# Antibody variants against a bacterial gamma-glutamylcyclotransferase

The starting design is an antibody Fv modelled against a bacterial gamma-glutamylcyclotransferase. All structures and outcomes here are computational predictions, and none has been tested experimentally.

Target: MHDAFHLFTYGSLRSGAAPARSLLRPCHRVGDGVVRGTLYDVGEYPALLLSGDDAVRGEIWRCPAGRLRELDRYEGVAEGLFRRAAVVVDGLACWVYVAGPRLGPRLVPEARVG

Starting design: VH: QVQLQQSGAELARPGASVKLSCKASGYTYTFYAMSWVKQRTGQGLEWIGENDLDYGDTYHNEKFRGKATLTADKSSSTAYVQLSSLTSEDSAVYFCARSEDDRYLEYWGQGTLVTVSA VL: DVLMTQTPLSLPVSLGDQASISCRSSQSLQLRFVPSVLEWYLQKPGQSPKLLIYKASNRASGVPDRFSGSGSGTDFTLKISRVEAEDLGVYYCFQYLHEPDTFGGGTKLEIK

Predicted structure:
């Protein structure tokens, strides 16, 4: 028996990108969703904080539980780059990668997206 | 115990089409992609493409766009490749292969020989 | 397309020898902090390929520990510490980070 989880993506792990193809191959795209928070452009990619009221659009994926380790590696969780957090999107519990402590200094007002 | 059972050998004339099948059994997730790989006699391996058995998303090697069409039937856990406008260059063994977790081509079918002869 | 160059094309050995096979990619296979997106396969005569190594250095289930993979970025090596008769065949490296996925040209391991 294999468990699964849902993942909300808003950056490089979205459909059609090379990283998404490689990492999300065992996952299934469920649809689109919106998370409330604040999105920052930190140069190479966006980074989300769950504080704030902006509508952040993204995709919802259903992934086998075993994929979580590789996603955490990609997002640099051990390195403090991103952090995995829980959100509810349209009643569905999802993991989401939010800015970790290493990105804190880059989350300046000028970097805020839209 | 994942098993991939491929359809039998095909003998075809130039210009015809053939449709090869690969039936998967023994897995609990439908998410894993099925890839197709071509091997001409005495030659190396060529990746043709893959599709998502659940939703039909397809990724092709551009060399095979228009030559190979990938489809799947989720209810029977069967993937298909249709080879069109056959020429002698299409004579090869065609393998299906399936990913599992972080291992991309972990399980392989036994291969299907396609022979294109006038 | 990412070109995967294997050397040597043919590797004659005696049983018990160490064997070393090189694979070089024309583009980096490194994706942030994830191990390089590279696999190694063995195809014995008349058989389907079999996965040996995934993510550059991890042995697949049931693969003997005499097989080891190493390398990152663009340069990768497969080593067999003591060649046995069942190790003979053609070895392929394979990348699936850059579309289209591509195999190396193969390295035939054969007895002198």
């Amino acid at each position: 028996m294999h468990d699964a989880f849902h993942l909300f993506t808003y950056g490089s792990l979205r459909s059609g990108a090379a990283p998404a193809r490689s990492l999300l191959r065992p996952c299934h795209r469920v649809g689109d969703g919106v998370v409330r928070g604040t999105l920052y452009d930190v140069g190479e990619y966006p980074a989300l904080l769950l504080s704030g009221d902006d509508a952040v659009r993204g995709e919802i994926w259903r992934c086998p539980a075993g994929r979580l380790r590789e996603l955490d590696r990609y997002e640099g969780v051990a390195e403090g780059l991103f952090r995995r957090a829980a959100v509810v999107v349209d009643g569905l519990a999802c993991w989401v990668y939010v800015a970790g402590p290493r990105l804190g200094p880059r989350l300046v007002p000028e970097a805020r997206v839209g | 115990q994942v098993q991939l059972q491929q359809s039998g050998a095909e003998l075809a004339r130039p210009g015809a089409s053939v449709k090869l099948s690969c039936k998967a059994s023994g897995y609990t997730y439908t998410f894993y992609a099925m890839s197709w790989v071509k091997q001409r006699t005495g030659q190396g391996l060529e990746w043709i493409g893959e599709n998502d058995l659940d939703y039909g998303d397809t990724y092709h090697n551009e060399k095979f766009r228009g030559k190979a069409t990938l489809t799947a039937d989720k209810s029977s856990s069967t993937a298909y490749v249709q080879l069109s406008s056959l020429t002698s260059e299409d004579s090869a063994v065609y393998f299906c292969a399936r990913s599992e977790d972080d291992r991309y081509l972990e399980y392989w079918g036994q291969g299907t020989l396609v022979t294109v002869s006038a | 397309d990412v070109l995967m160059t294997q050397t040597p094309l043919s590797l004659p050995v005696s049983l018990g020898d160490q064997a070393s096979i090189s694979c070089r990619s024309s583009q980096s296979l490194q994706l942030r902090f994830v191990p390089s997106v590279l696999e190694w396969y063995l195809q014995k005569p008349g058989q389907s390929p079999k996965l040996l190594i995934y993510k550059a250095s991890n042995r697949a289930s049931g693969v003997p520990d005499r097989f080891s993979g190493s390398g990152s970025g663009t340069d990768f090596t497969l080593k067999i510490s003591r060649v046995e008769a069942e190790d003979l065949g053609v070895y392929y490296c394979f990348q699936y980070l850059h579309e289209p996925d591509t195999f190396g040209g193969g390295t035939k391991l054969e007895i002198k």

Residues are numbered sequentially along each chain. Light-chain CDR-L1 lies across the target's helical residues around Leu23 and Tyr74. Heavy-chain CDR-H1 and CDR-H2 meet strand residues His28, Arg62 and Pro64, while heavy-chain Glu50 and light-chain Asp101 form salt bridges with target Arg21 and Arg25. Each trial is compared with the baseline, the best design up to that point.

## Trial 1: aspartate in place of light-chain Phe33

Phe33, in CDR-L1, rests against target Gly76, Glu79 and Leu81. With aspartate here the design ranks lower and is discarded. The variant cannot be placed confidently, so its contacts are unknown. Losing the ring and bringing negative charge toward Glu79 are both plausible costs.

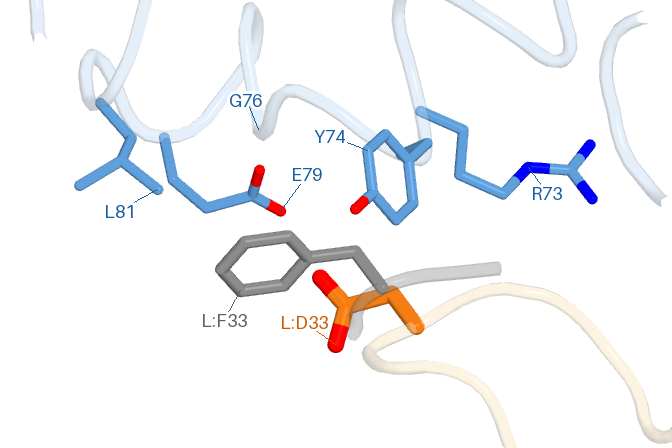
Aspartate (orange, new) in place of light-chain Phe33 (gray, old), with target Arg73, Tyr74, Gly76, Glu79 and Leu81 (blue). Only one of the repeated predictions is pictured each time, with dashes for its possible hydrogen bonds; some don't hold up in repeat predictions, and the text doesn't count them.

## Trial 2: isoleucine in place of light-chain Arg32, glutamine in place of light-chain Val34

Arg32 lies against target Tyr45 and Tyr74, hydrogen-bonds to the Tyr74 backbone and pairs with Glu75. Val34 touches target Arg73 and Tyr74. The pair is predicted to be damaging, and the baseline stands. Again no reliable pose emerges. Isoleucine cannot supply arginine's polar bonds and glutamine makes a nonpolar contact polar, so either could be responsible.

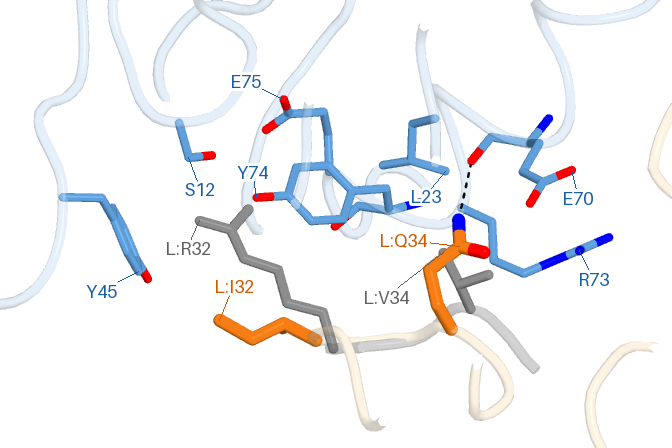
Isoleucine and glutamine in place of light-chain Arg32 and Val34, near target Tyr45, Arg73, Tyr74 and Glu75.

## Trial 3: lysine in place of heavy-chain Tyr29

Tyr29, in CDR-H1, leans on target Pro64. The lysine variant ranks higher and becomes the baseline.

Lysine makes no lasting target contact, but the interface shifts. Heavy-chain Asp57 gains a hydrogen bond to target His28, heavy-chain Tyr59 reaches Arg25, and light-chain Leu31 trades Pro19 for Ala20. Light-chain Glu99 and Asp101 lose contacts with target Arg21. The benefit may come from this resettling rather than from any bond made by lysine.

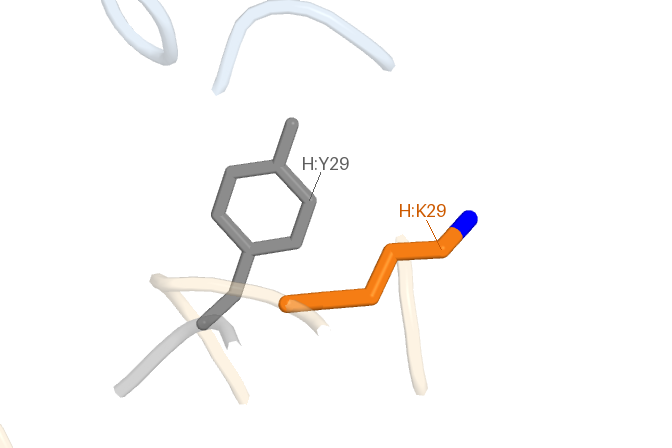
Lysine in place of heavy-chain Tyr29, with the old binder laid onto the new pose and no target residue close enough to draw.

## Trial 4: glutamate in place of heavy-chain Asp101, leucine in place of light-chain Val34

Asp101, in CDR-H3, now touches target Gly66, while Val34 meets Arg73 and Tyr74. Lengthening both is predicted to be advantageous, and both changes carry forward.

Glu101 makes a backbone hydrogen bond with target Arg67. Leu34 keeps valine's partners and adds Leu23 and Glu70, suggesting that it better fills the space between the helices. Neither change can be credited separately.

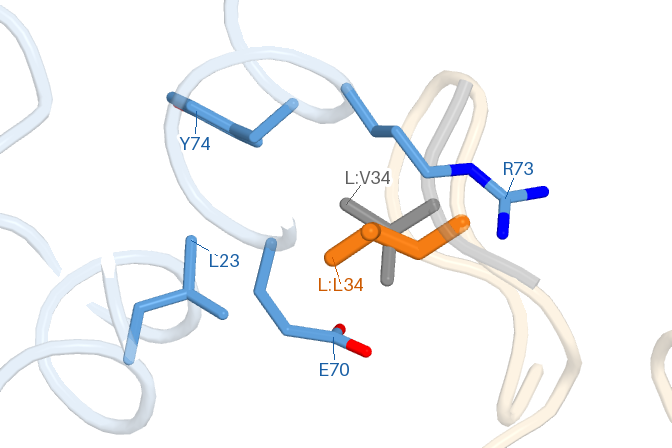
Leucine in place of light-chain Val34, among target Leu23, Glu70, Arg73 and Tyr74.

## Trial 5: tyrosine in place of heavy-chain Phe31, threonine in place of heavy-chain Ala33

In CDR-H1, Phe31 sits against target Ala4, Cys63 and Pro64, and Ala33 has no consistent partner. This combination ranks lower and is dropped. Tyr31 holds no stable contact, and Thr33 only grazes target Arg25. The lost ring packing may explain the decline, though either change could have caused that loss.

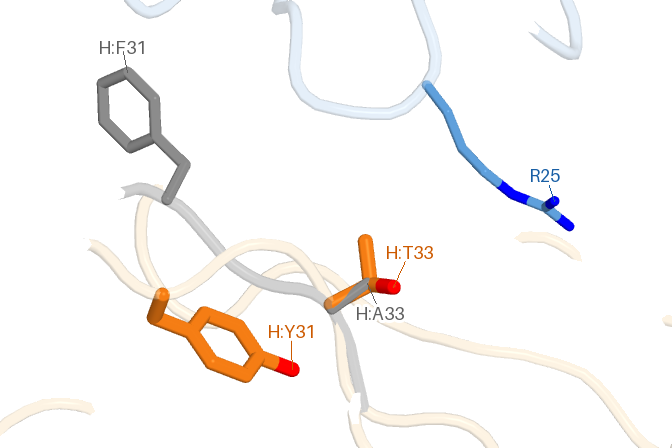
Tyrosine and threonine in place of heavy-chain Phe31 and Ala33, with target Arg25 and the old binder laid onto the new pose.

## Trial 6: asparagine in place of light-chain Tyr96, isoleucine in place of light-chain Leu97

In CDR-L3, Tyr96 brushes target Ser22 and Arg25, and Leu97 contacts Pro19. The variant ranks higher, so both changes enter the baseline.

Asn96 stays peripheral, while Ile97 keeps Pro19 and adds a backbone hydrogen bond with Ser22. Heavy-chain Tyr59 and Glu101 gain target Arg21 and Pro64, respectively, and light-chain Leu31 regains Pro19. Heavy-chain Tyr104 loses its hydrogen bond to Arg25. Together the changes may seat the loop better against the helix.

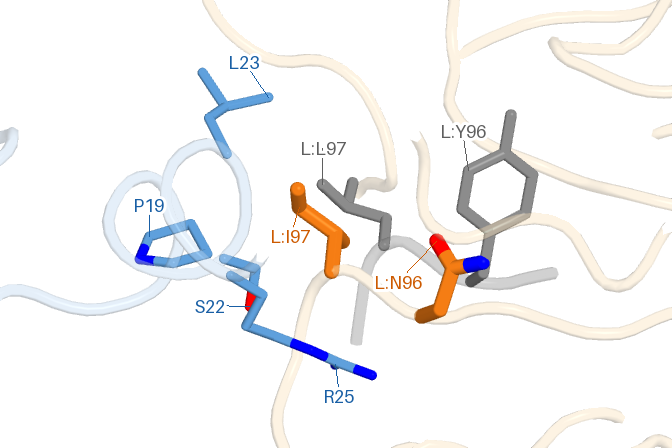
Asparagine and isoleucine in place of light-chain Tyr96 and Leu97, beside target Pro19, Ser22, Leu23 and Arg25.

## Trial 7: phenylalanine in place of light-chain Leu34, aspartate in place of light-chain Asn96

Leu34 nestles among target Leu23, Glu70, Arg73 and Tyr74, whereas Asn96 skims Ser22 and Arg25. The prediction is severely damaging, and neither change is kept.

Phe34 retains only Leu23 and Glu70, and Asp96 remains marginal. Light-chain Lys55 ends up near the like charge of target Arg73, light-chain Ile97 loses Pro19, and heavy-chain Tyr59 loses Arg21. The rigid ring may fit poorly, although aspartate could contribute.

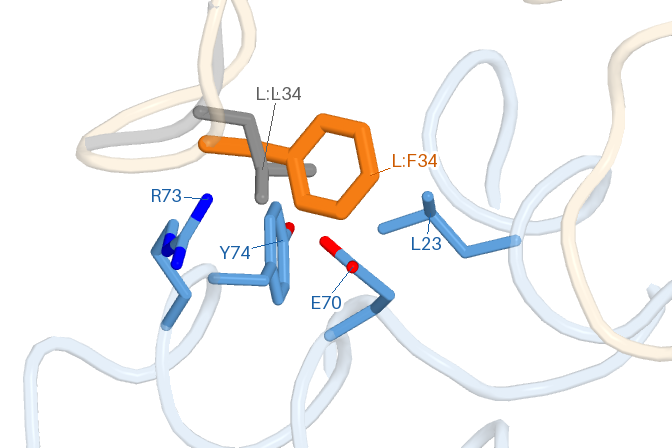
Phenylalanine in place of light-chain Leu34, with target Leu23, Glu70, Arg73 and Tyr74.

## Trial 8: aspartate in place of heavy-chain Tyr55, phenylalanine in place of heavy-chain Tyr59

In CDR-H2, Tyr55 lies against target His28, and Tyr59 against Arg21 and Arg25. The result ranks lower, leaving the baseline unchanged.

Asp55 touches and hydrogen-bonds to His28, but heavy-chain Asp57 loses its own bond there. Phe59 keeps only Arg25, and heavy-chain Glu101 gains packing against target Arg67. The new hydrogen bond seems merely to replace another, while the Arg21 contact disappears.

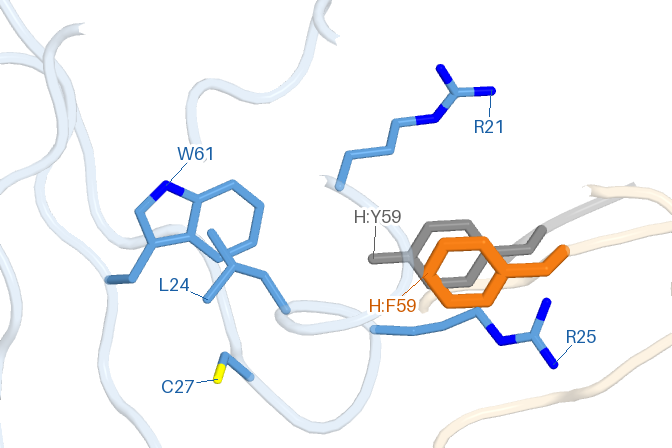
Phenylalanine in place of heavy-chain Tyr59, near target Arg21, Leu24, Arg25, Cys27 and Trp61.

## Trial 9: phenylalanine in place of heavy-chain Tyr59, arginine in place of light-chain Leu34

Tyr59 spans target Arg21 and Arg25, and Leu34 sits between Leu23 and the Glu70–Tyr74 stretch. These changes are predicted to be damaging and are set aside.

Phe59 again loses Arg21, hinting that the hydroxyl extends its reach. Arg34 forms a salt bridge with Glu70 but also approaches the positive target Arg67, which may offset it. Light-chain Ile97 slips off target Pro19.

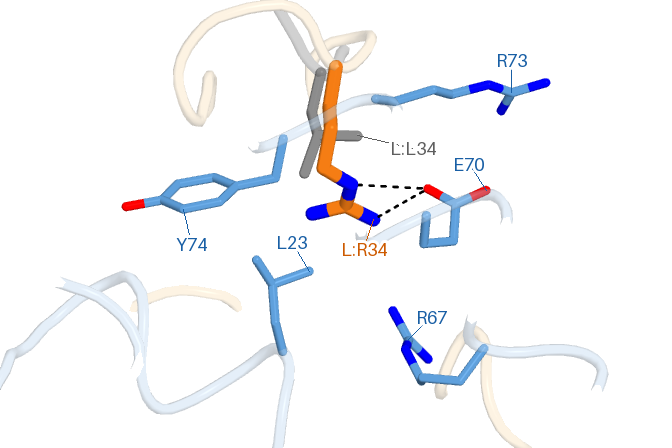
Arginine in place of light-chain Leu34, with target Leu23, Arg67, Glu70, Arg73 and Tyr74.

## Trial 10: tyrosine in place of heavy-chain Phe31, isoleucine in place of light-chain Val37

Phe31 currently contacts target Ala4, Arg62 and Pro64. Val37, in CDR-L1, has no regular partner. The pair ranks higher and forms the new baseline.

Tyr31 settles against target Pro26 and Pro64, and Ile37 lightly touches Leu23. Heavy-chain Glu101 adds packing against target Gly66 and Arg67, while heavy-chain Tyr59 loses Arg21. Since the same tyrosine accompanies a decline in trial 5, its value probably depends on the surrounding sequence.

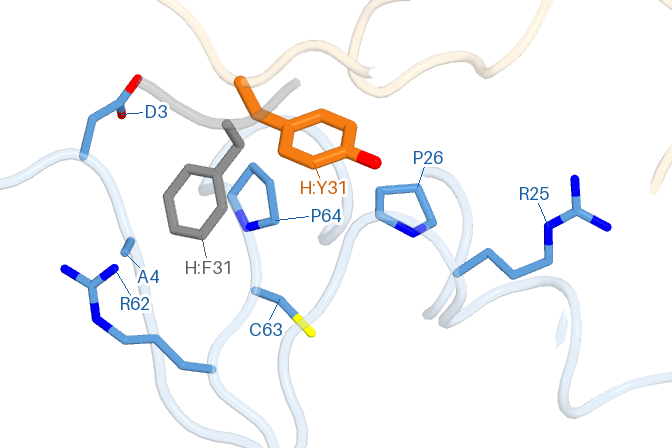
Tyrosine in place of heavy-chain Phe31, near target Ala4, Pro26, Arg62, Cys63 and Pro64.

## Trial 11: phenylalanine in place of both heavy-chain Tyr31 and light-chain Leu34

Tyr31 touches target Pro26 and Pro64, and Leu34 holds Leu23, Glu70, Arg73 and Tyr74. This variant ranks far lower and is rejected.

Phe31 exchanges Pro26 for Ala4, and Phe34 loses Leu23 and Tyr74. Heavy-chain Asp102 nears the like-charged target Glu70, heavy-chain Glu101 stops packing against Arg67, and light-chain Ile97 loses its bond to Ser22. As in trial 7, the ring at 34 appears to fit poorly, though it is never tested alone.

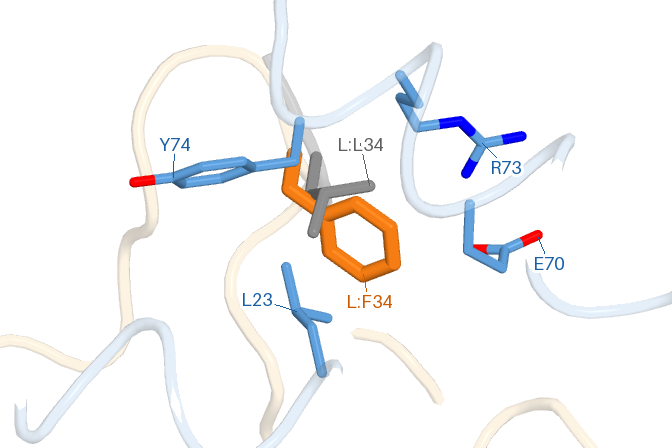
Phenylalanine in place of light-chain Leu34, beside target Leu23, Glu70, Arg73 and Tyr74.

## Trial 12: phenylalanine in place of heavy-chain Tyr31, isoleucine in place of heavy-chain Tyr55

Tyr31 rests on target Pro26 and Pro64. Tyr55 lies against target His28 and now hydrogen-bonds to Arg62. Replacing both is predicted to be highly damaging, so the tyrosines stay.

Phe31 spreads over target Ala4, His28 and Arg62–Pro64, while Ile55 keeps His28 but cannot hydrogen-bond to Arg62. Heavy-chain Glu101 loses its hold on target Gly66 and Arg67, and heavy-chain Asp102 again approaches Glu70. Broader packing by one ring apparently cannot offset these disruptions.

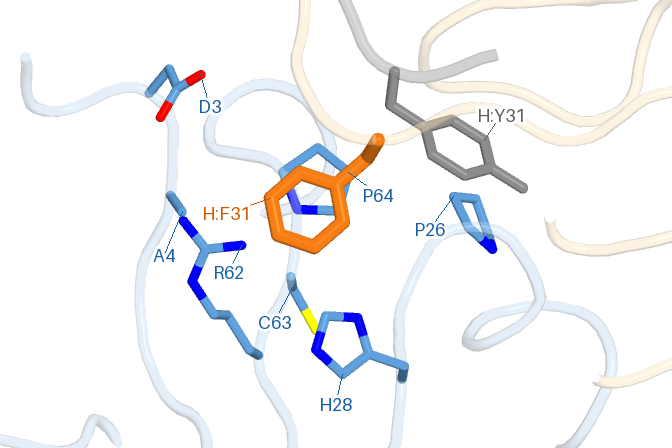
Phenylalanine in place of heavy-chain Tyr31, with target Ala4, Pro26, His28, Arg62, Cys63 and Pro64.

## Trial 13: methionine in place of light-chain Arg32, glutamate in place of light-chain Phe33

Arg32 bonds with target Ser12 and Glu75 and lies against Tyr45 and Tyr74. Phe33 covers target Gly76, Glu79 and Leu81, with a backbone hydrogen bond to Arg73. The design ranks much lower and is not retained. Its pose is too uncertain to interpret, but exchanging a positive charge and a ring for a neutral and an acidic side chain probably suits this glutamate-bearing surface badly.

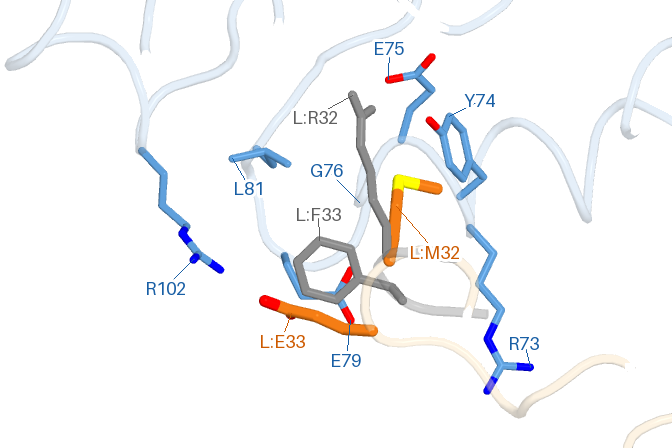
Methionine and glutamate in place of light-chain Arg32 and Phe33, laid onto the earlier pose near target Tyr74, Glu75, Glu79 and Leu81.

## Trial 14: glutamate in place of light-chain Pro35, aspartate in place of light-chain Glu99

Pro35, in CDR-L1, grazes target Arg73, and Glu99, in CDR-L3, forms a salt bridge with Arg21. The variant ranks lower, and the baseline holds. Both contacts persist, so they do not explain the result. Removing proline may loosen the loop.

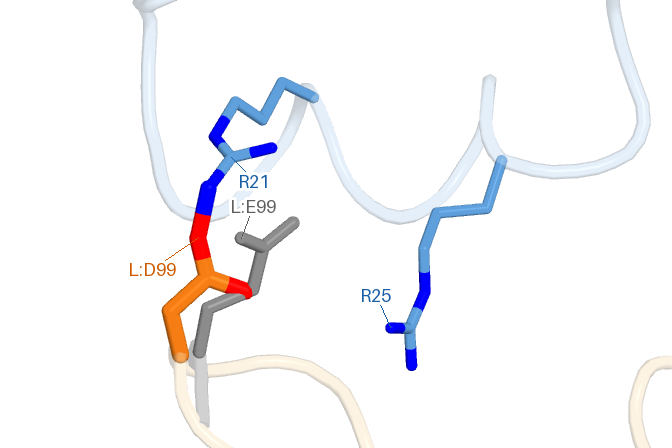
Aspartate in place of light-chain Glu99, with target Arg21 and Arg25.

## The final design

The best design comes from trial 10. It ranks far higher than the start, with a confidently predicted interface. It carries heavy-chain Lys29, Tyr31 and Glu101, and light-chain Leu34, Ile37, Asn96 and Ile97.

Final design: VH: QVQLQQSGAELARPGASVKLSCKASGYTKTYYAMSWVKQRTGQGLEWIGENDLDYGDTYHNEKFRGKATLTADKSSSTAYVQLSSLTSEDSAVYFCARSEEDRYLEYWGQGTLVTVSA VL: DVLMTQTPLSLPVSLGDQASISCRSSQSLQLRFLPSILEWYLQKPGQSPKLLIYKASNRASGVPDRFSGSGSGTDFTLKISRVEAEDLGVYYCFQNIHEPDTFGGGTKLEIK

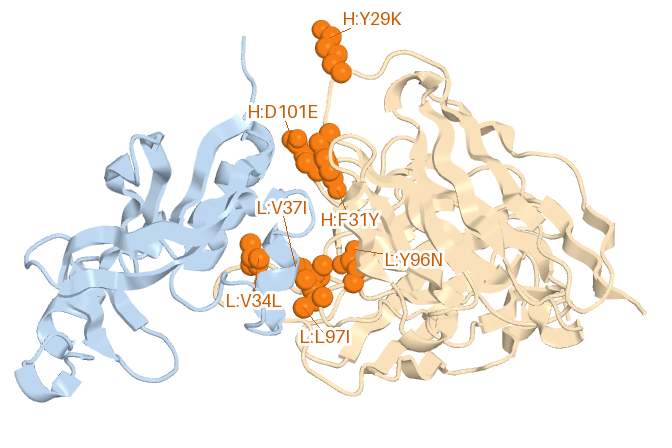
The final complex, with the target pale blue, the binder pale orange and side chains that differ from the start as orange spheres.

## What the predictions favor

On the target's helical face, the predictions favor light-chain Leu31 against Pro19 and Leu23, a positive Arg32 toward Glu75, an aromatic Phe33 over Leu81, and a mid-sized aliphatic Leu34 beside Tyr74. Light-chain Ile97 adds contact with Pro19 and Ser22.

Target Arg21 and Arg25 are met by acidic side chains: light-chain Glu99 and Asp101, and heavy-chain Glu50. Around target Pro26, His28, Arg62 and Pro64, the preferred design offers heavy-chain tyrosines at 31 and 55 and a hydrogen-bonding Asp57. Heavy-chain Tyr59 lies against target Arg25, and heavy-chain Glu101 against Arg67.

The predictions disfavor acids at light-chain 33, loss of light-chain Arg32, aromatic or polar residues at light-chain 34, replacement of heavy-chain Tyr55 or Tyr59, and poses that bring heavy-chain Asp102 toward target Glu70. Most of this evidence comes from paired changes, so it supports combinations more firmly than individual residues.